The target is a DUF4406 domain-containing protein from Pseudomonas.

Target sequence: MSKSNVTSAERAVLLTDDRANRVYIAGPMSGLPEFNFPAFHAMAATMRAEGWHVENPAEHGHVDGAEWADYLRFDIGRLSTCEAIMLLPGWSRSRGARLEVHIAKEIGMRMLLADGAEPVVFQEAA

Starting nanobody, numbered sequentially along its chain: QVQLQESGGGLVQAGGSLRLSCTTSGRLSDNSPISWFRQAPGEEREFVGAISRDGTITYYADSVKGRFTISRDNAKNTFYLQMNSLKTEDTAVYYCAASKGAGGGRILRRTLYWGQGTQVTVSS

All structures here are computed models, and the binding outcomes are predictions drawn from them, not measurements.

## Moving prolines

What happens if the binder takes Pro33 to Leu in CDR1 and Arg110 to Pro in CDR3? It is predicted to bind worse than the starting design, which remains the reference.

Pro33 rests on the target's Thr46, Ala49 and Glu50. Binder Arg110 forms a salt bridge with Glu50, touches target Met86 and shares a backbone hydrogen bond with target Leu113. Proline has neither a charge nor a backbone NH, which may matter, but the new pose is uncertain and either substitution could be responsible.

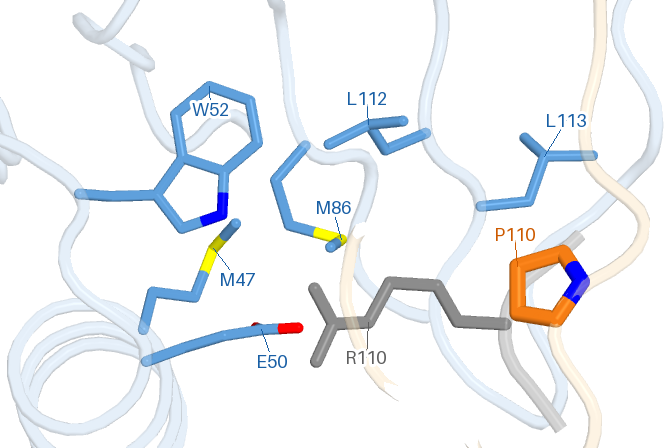
Arg110 to Pro, laid onto the earlier pose near target Glu50, Met86 and Leu113, with the old side chain gray, the new one orange and the target's residues blue. Only one of the repeated predictions is pictured each time, with dashes for its possible hydrogen bonds; the text counts only contacts that most of the models share.

## Charge at position 106

Can CDR3 reverse a charge, with Arg106 to Asp? The substitution is expected to hurt. Arginine hydrogen-bonds to the backbone of target Ala104, Lys105 and Met109, where a helix gives way to a loop. The design cannot be placed reliably, but a short, negative aspartate seems a poor partner for backbone carbonyls.

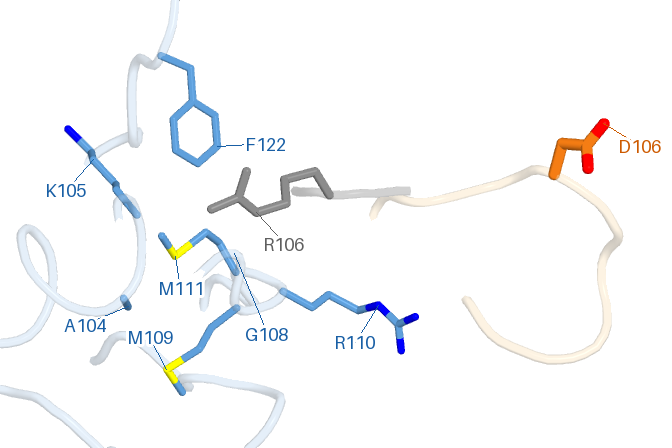
Arg106 to Asp, laid onto the earlier pose beside target Ala104, Lys105 and Met109.

## A ring at position 112

Does Leu112 to Tyr in the binder's CDR3 make a difference? The predicted effect is about neutral, and the reference stays. Leucine lies against target Asp115, whereas tyrosine only grazes target Met43 and Thr46. The larger ring apparently finds little to hold.

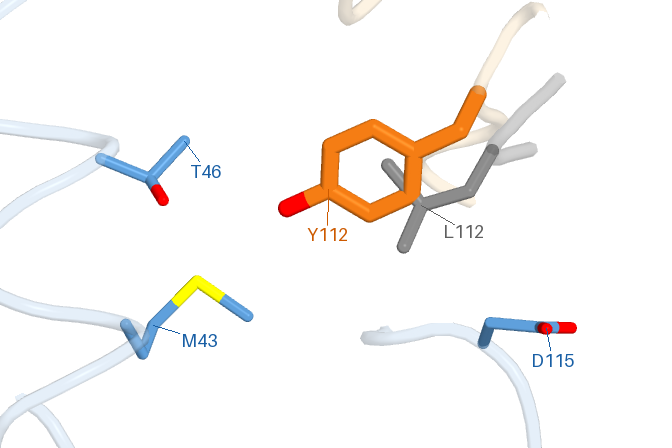
Leu112 to Tyr, with target Met43, Thr46 and Asp115.

## Leucine at position 109

How does Arg109 to Leu fare in CDR3? It is expected to reduce affinity. Arginine packs against target Leu113, a contact that leucine could in principle also make. With no dependable pose for this design, the contacts do not explain the loss.

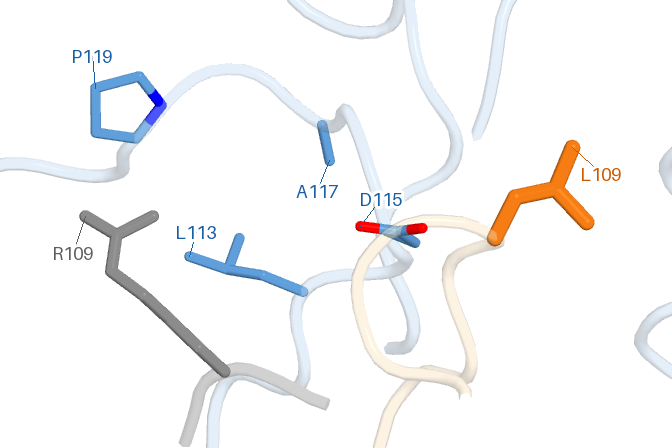
Arg109 to Leu, laid onto the earlier pose near target Leu113, Asp115 and Pro119.

## Two polar substitutions

What about Ser52 to Asp in CDR2, together with Arg110 to Gln? The predicted effect is negative. Ser52 only brushes target Ala49, while binder Arg110 pairs with target Glu50. Glutamine cannot keep that salt bridge, and aspartate may add repulsion near the same glutamate. The pose is unresolved, and the two effects cannot be separated.

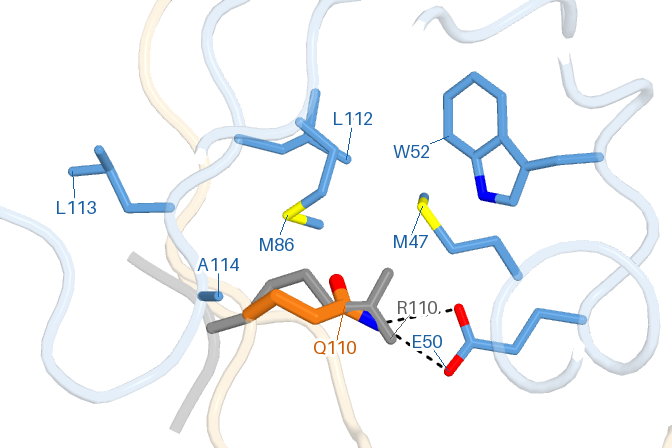
Arg110 to Gln, with target Met47, Glu50, Met86 and Leu113.

## Alanine at position 109

Suppose the binder takes Arg109 to Ala: what follows? This design is predicted to bind worse. Alanine would offer target Leu113 much less surface than arginine does, but the pose is uncertain, and the leucine result suggests that lost bulk is not the whole explanation.

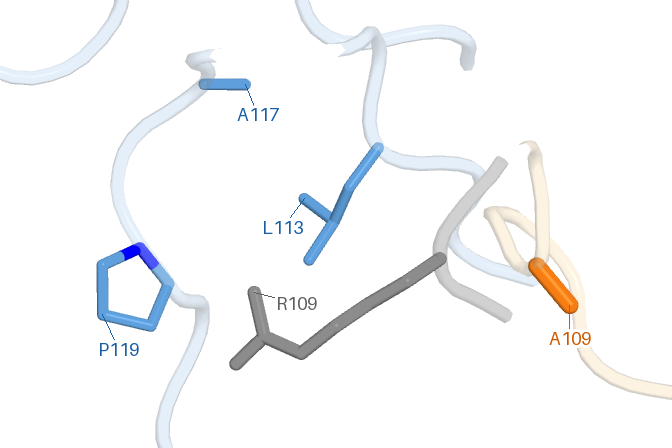
Arg109 to Ala, laid onto the earlier pose near target Leu113, Ala117 and Pro119.

## A ring at position 106

Does Arg106 to Tyr suit the binder? It is expected to reduce affinity, and no clear binding position emerges. A ring might cover target Gly108 and Phe122 as arginine does, but its hydroxyl cannot match arginine's spread of hydrogen-bond donors. As with aspartate, lost bonds to the target backbone are a plausible cause.

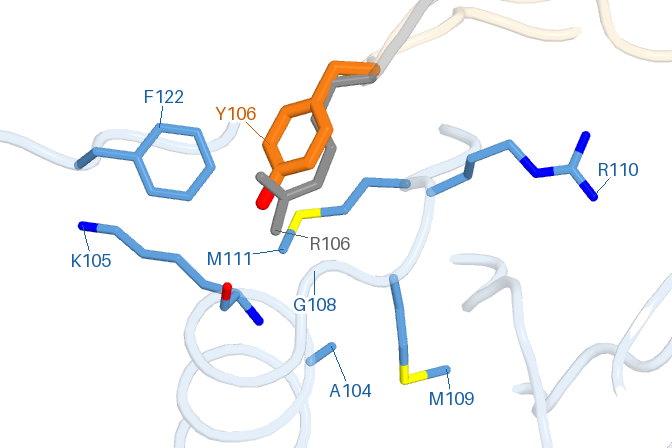
Arg106 to Tyr, with target Lys105, Gly108, Met109 and Phe122.

## Methionine at position 109

What does the binder make of Arg109 to Met? The predicted effect is negative, with no trustworthy pose. Methionine is long and flexible enough to imitate arginine's contact with target Leu113. Since leucine, alanine and methionine all fall short, arginine's charged tip probably contributes something that this packing does not reveal.

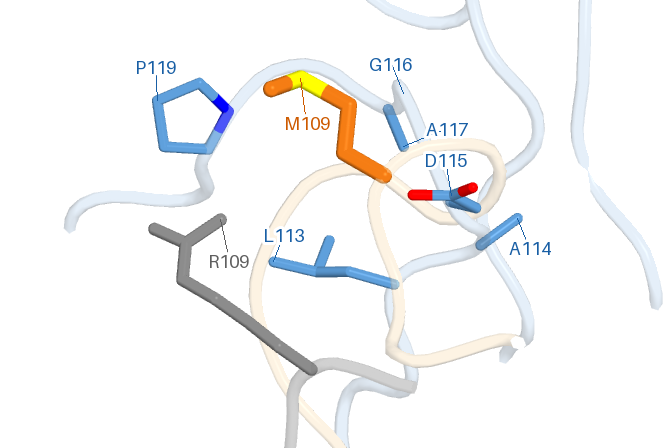
Arg109 to Met, laid onto the earlier pose near target Leu113, Ala114 and Asp115.

## Alanine at position 33

What comes of Pro33 to Ala in CDR1? The modelled interface improves greatly, and this design becomes the reference.

Alanine keeps proline's contacts with target Ala49 and Glu50 and gives up Thr46. The gains appear in CDR3, where binder Ser99 now hydrogen-bonds to Glu50 and the backbone of binder Leu112 bonds to target Asp115. Removing the rigid ring may let neighbouring loops settle against the target, so a substitution can matter beyond its own contacts.

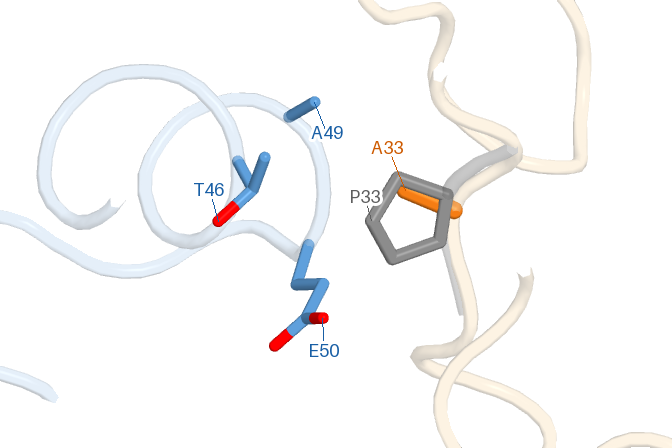
Pro33 to Ala, with target Thr46, Ala49 and Glu50.

## A ring at position 110

How does the binder respond to Arg110 to Phe? The modelled interface deteriorates. Phenylalanine keeps the backbone bond to target Leu113 and lies against target Met43, Thr46, Met47 and Met86. However, it loses the salt bridge to Glu50 and the hydrogen bond that arginine makes to Thr46 in the reference. Nonpolar packing apparently cannot repay those losses.

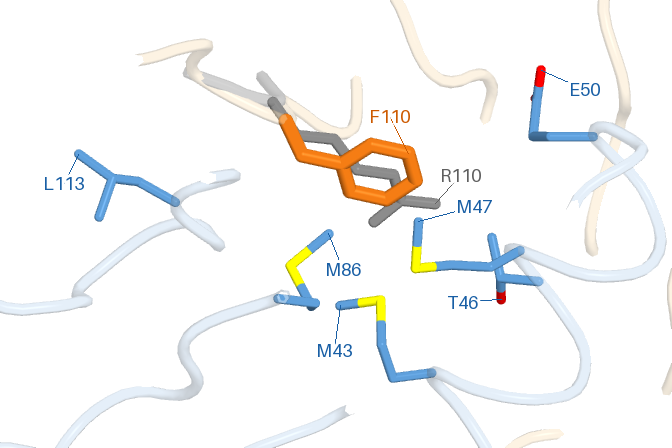
Arg110 to Phe, with target Met43, Thr46, Met47, Glu50 and Met86.

## Two substitutions in CDR2

What if Arg53 to Trp comes with Ile57 to Arg? The pair is expected to enhance affinity, and both pass into the reference.

Binder position 53 has no lasting contact with the target before or after. Ile57 has none either, but the longer Arg57 donates a hydrogen bond to the backbone of target Ala49, near the end of a helix. Binder Arg109 also gains a bond to the backbone of target Ala114. These bonds may explain the gain, though neither substitution is tested alone.

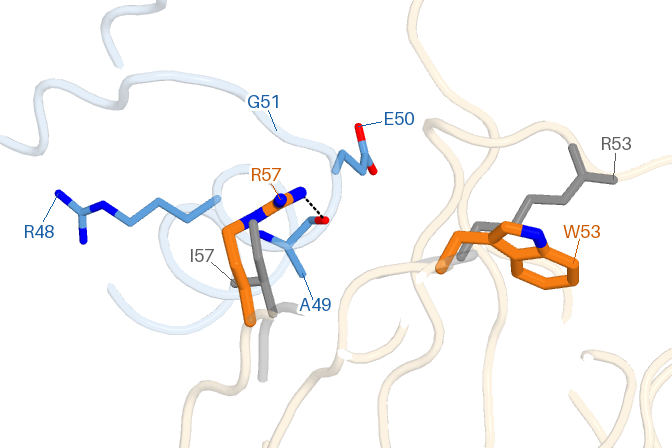
Ile57 to Arg and Arg53 to Trp, with target Arg48, Ala49, Glu50 and Gly51.

## An isomer at position 108

Does branching matter when CDR3 takes Leu108 to Ile? Predicted binding is essentially unchanged, so the reference keeps leucine. Both residues touch target Leu112 and pair their backbone with target Met111 and Leu113. Such main-chain bonds plausibly tolerate either isomer.

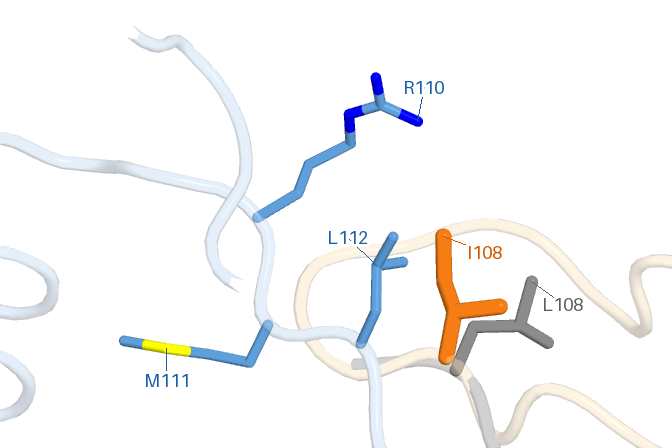
Leu108 to Ile, with target Arg110, Met111 and Leu112.

## A side chain at position 101

What does Gly101 to Ile do in CDR3? It is expected to help, and the design becomes the reference.

Glycine makes no persistent contact, whereas isoleucine rests on target Trp52, whose broad ring suits a nonpolar partner. Binder Arg110 also gains packing against target Met43, Met47 and Glu50. These gains seem to outweigh the costs: binder Ile107 leaves target Met111, and binder Arg109 loses its bonds to the backbone of target Ala114 and Ala117.

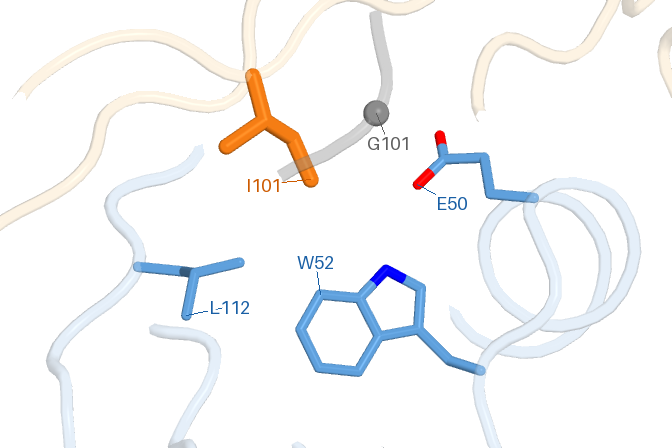
Gly101 to Ile, with the old binder laid onto the new pose near target Glu50, Trp52 and Leu112.

## Positions 52 and 101 together

Where do Ser52 to Met and Ile101 to Ser take the binder? It is predicted to bind far worse, and its placement becomes uncertain. In the reference, Ser52 sits against target Ala49 and Ile101 against target Trp52. Methionine may crowd the helix, and serine may leave the ring uncovered, but the share of each is unknown.

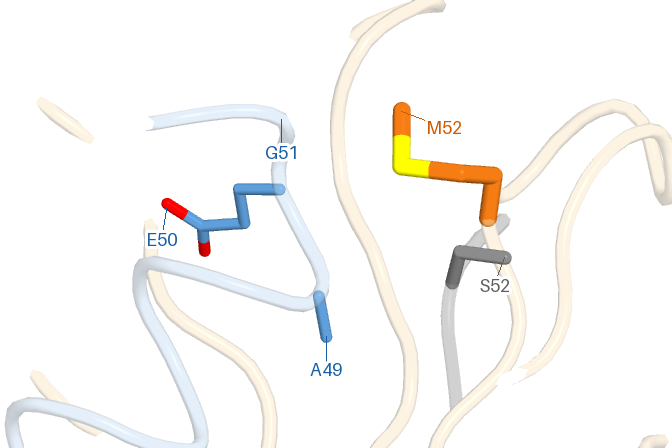
Ser52 to Met, with target Ala49, Glu50 and Gly51.

## Branching at position 110

What is the effect of Arg110 to Ile in the binder? The modelled interface deteriorates sharply. Isoleucine holds the backbone bond to target Leu113 and touches target Met86 and Leu112, but arginine's contacts with Met43, Thr46, Met47 and Glu50 disappear.

Binder Ala33 also loses Glu50, and binder Phe47 and Ala50 lose Thr46, although binder Tyr59 gains a bond to the backbone of target Arg48. Arginine's reach and charge appear to help hold this target helix against the binder.

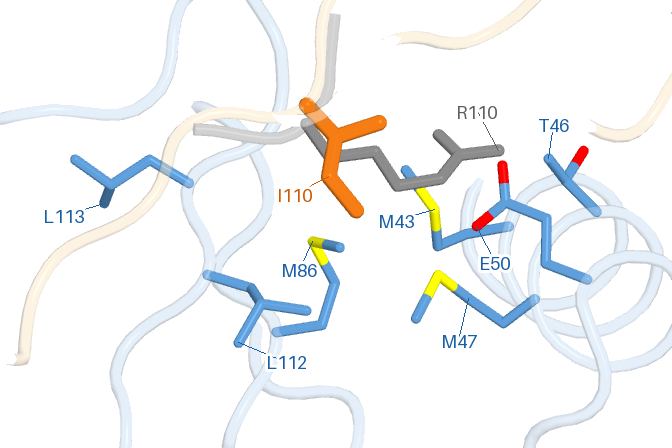
Arg110 to Ile, with target Thr46, Glu50, Met86, Leu112 and Leu113.

## Charge at position 99

How does Ser99 to Arg play out in CDR3? It is expected to hurt, and the reference stands. Serine's hydrogen bond to target Glu50 becomes a salt bridge, and binder Arg106 and Ile107 gain contacts. Yet binder Ile101 loses target Trp52, and binder Arg110 loses packing against target Met43 and Glu50. The larger side chain may displace its neighbours, costing more than the salt bridge returns.

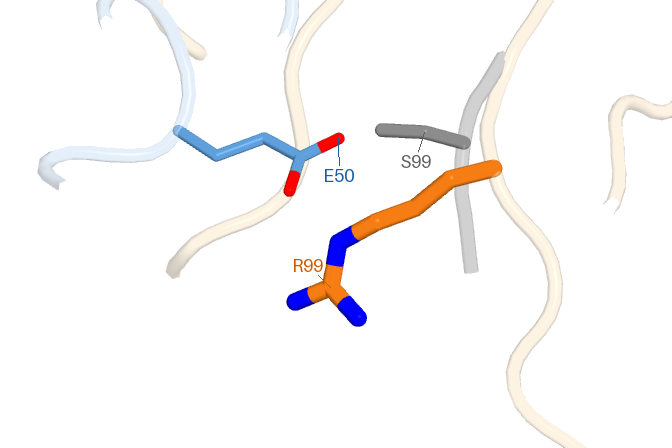
Ser99 to Arg, with target Glu50.

## What the predictions favor

The best design carries Pro33 to Ala, Arg53 to Trp, Ile57 to Arg and Gly101 to Ile. Its interface is modelled with confidence, and it is predicted to bind far better than the start.

Its sequence: QVQLQESGGGLVQAGGSLRLSCTTSGRLSDNSAISWFRQAPGEEREFVGAISWDGTRTYYADSVKGRFTISRDNAKNTFYLQMNSLKTEDTAVYYCAASKIAGGGRILRRTLYWGQGTQVTVSS

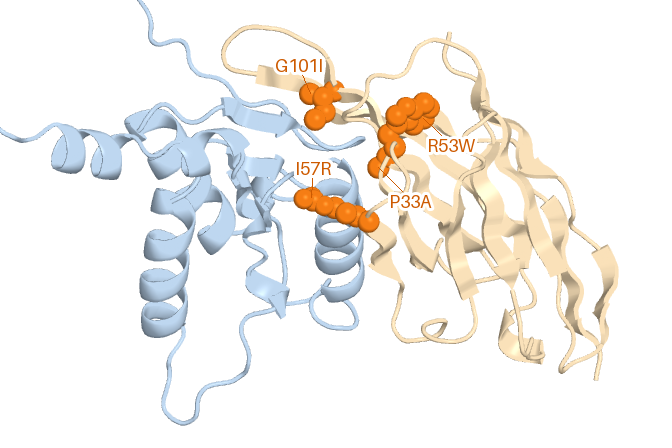
The whole final complex, with the target pale blue, the binder pale orange and the side chains that differ from the start as orange spheres.

So what does this target want from a binder? The predictions favor a CDR3 whose backbone, at positions 106, 108 and 110, pairs with target Met111 and Leu113. Arginine suits position 106, where it bonds to the target backbone, and position 110, where it lies among methionines and pairs with target Glu50. It is also preferred at 109, for less clear reasons. Position 108 accepts leucine or isoleucine, and 112 accepts leucine or tyrosine.

Along the target helix, the binder's aromatic Phe47 and Tyr59 supply packing. Close to target Glu50, the predictions favor small binder residues, alanine at 33 and serine at 99, with a nonpolar isoleucine at 101 to meet target Trp52. Binder Trp53 and Arg57 are favored as a pair, though neither is among the final model's steady contacts.

The predictions argue against replacing the arginines at 106, 109 and 110, and against crowding Glu50 with another at 99. Serine is the safer choice at binder position 52, although its replacements are seen only alongside other substitutions.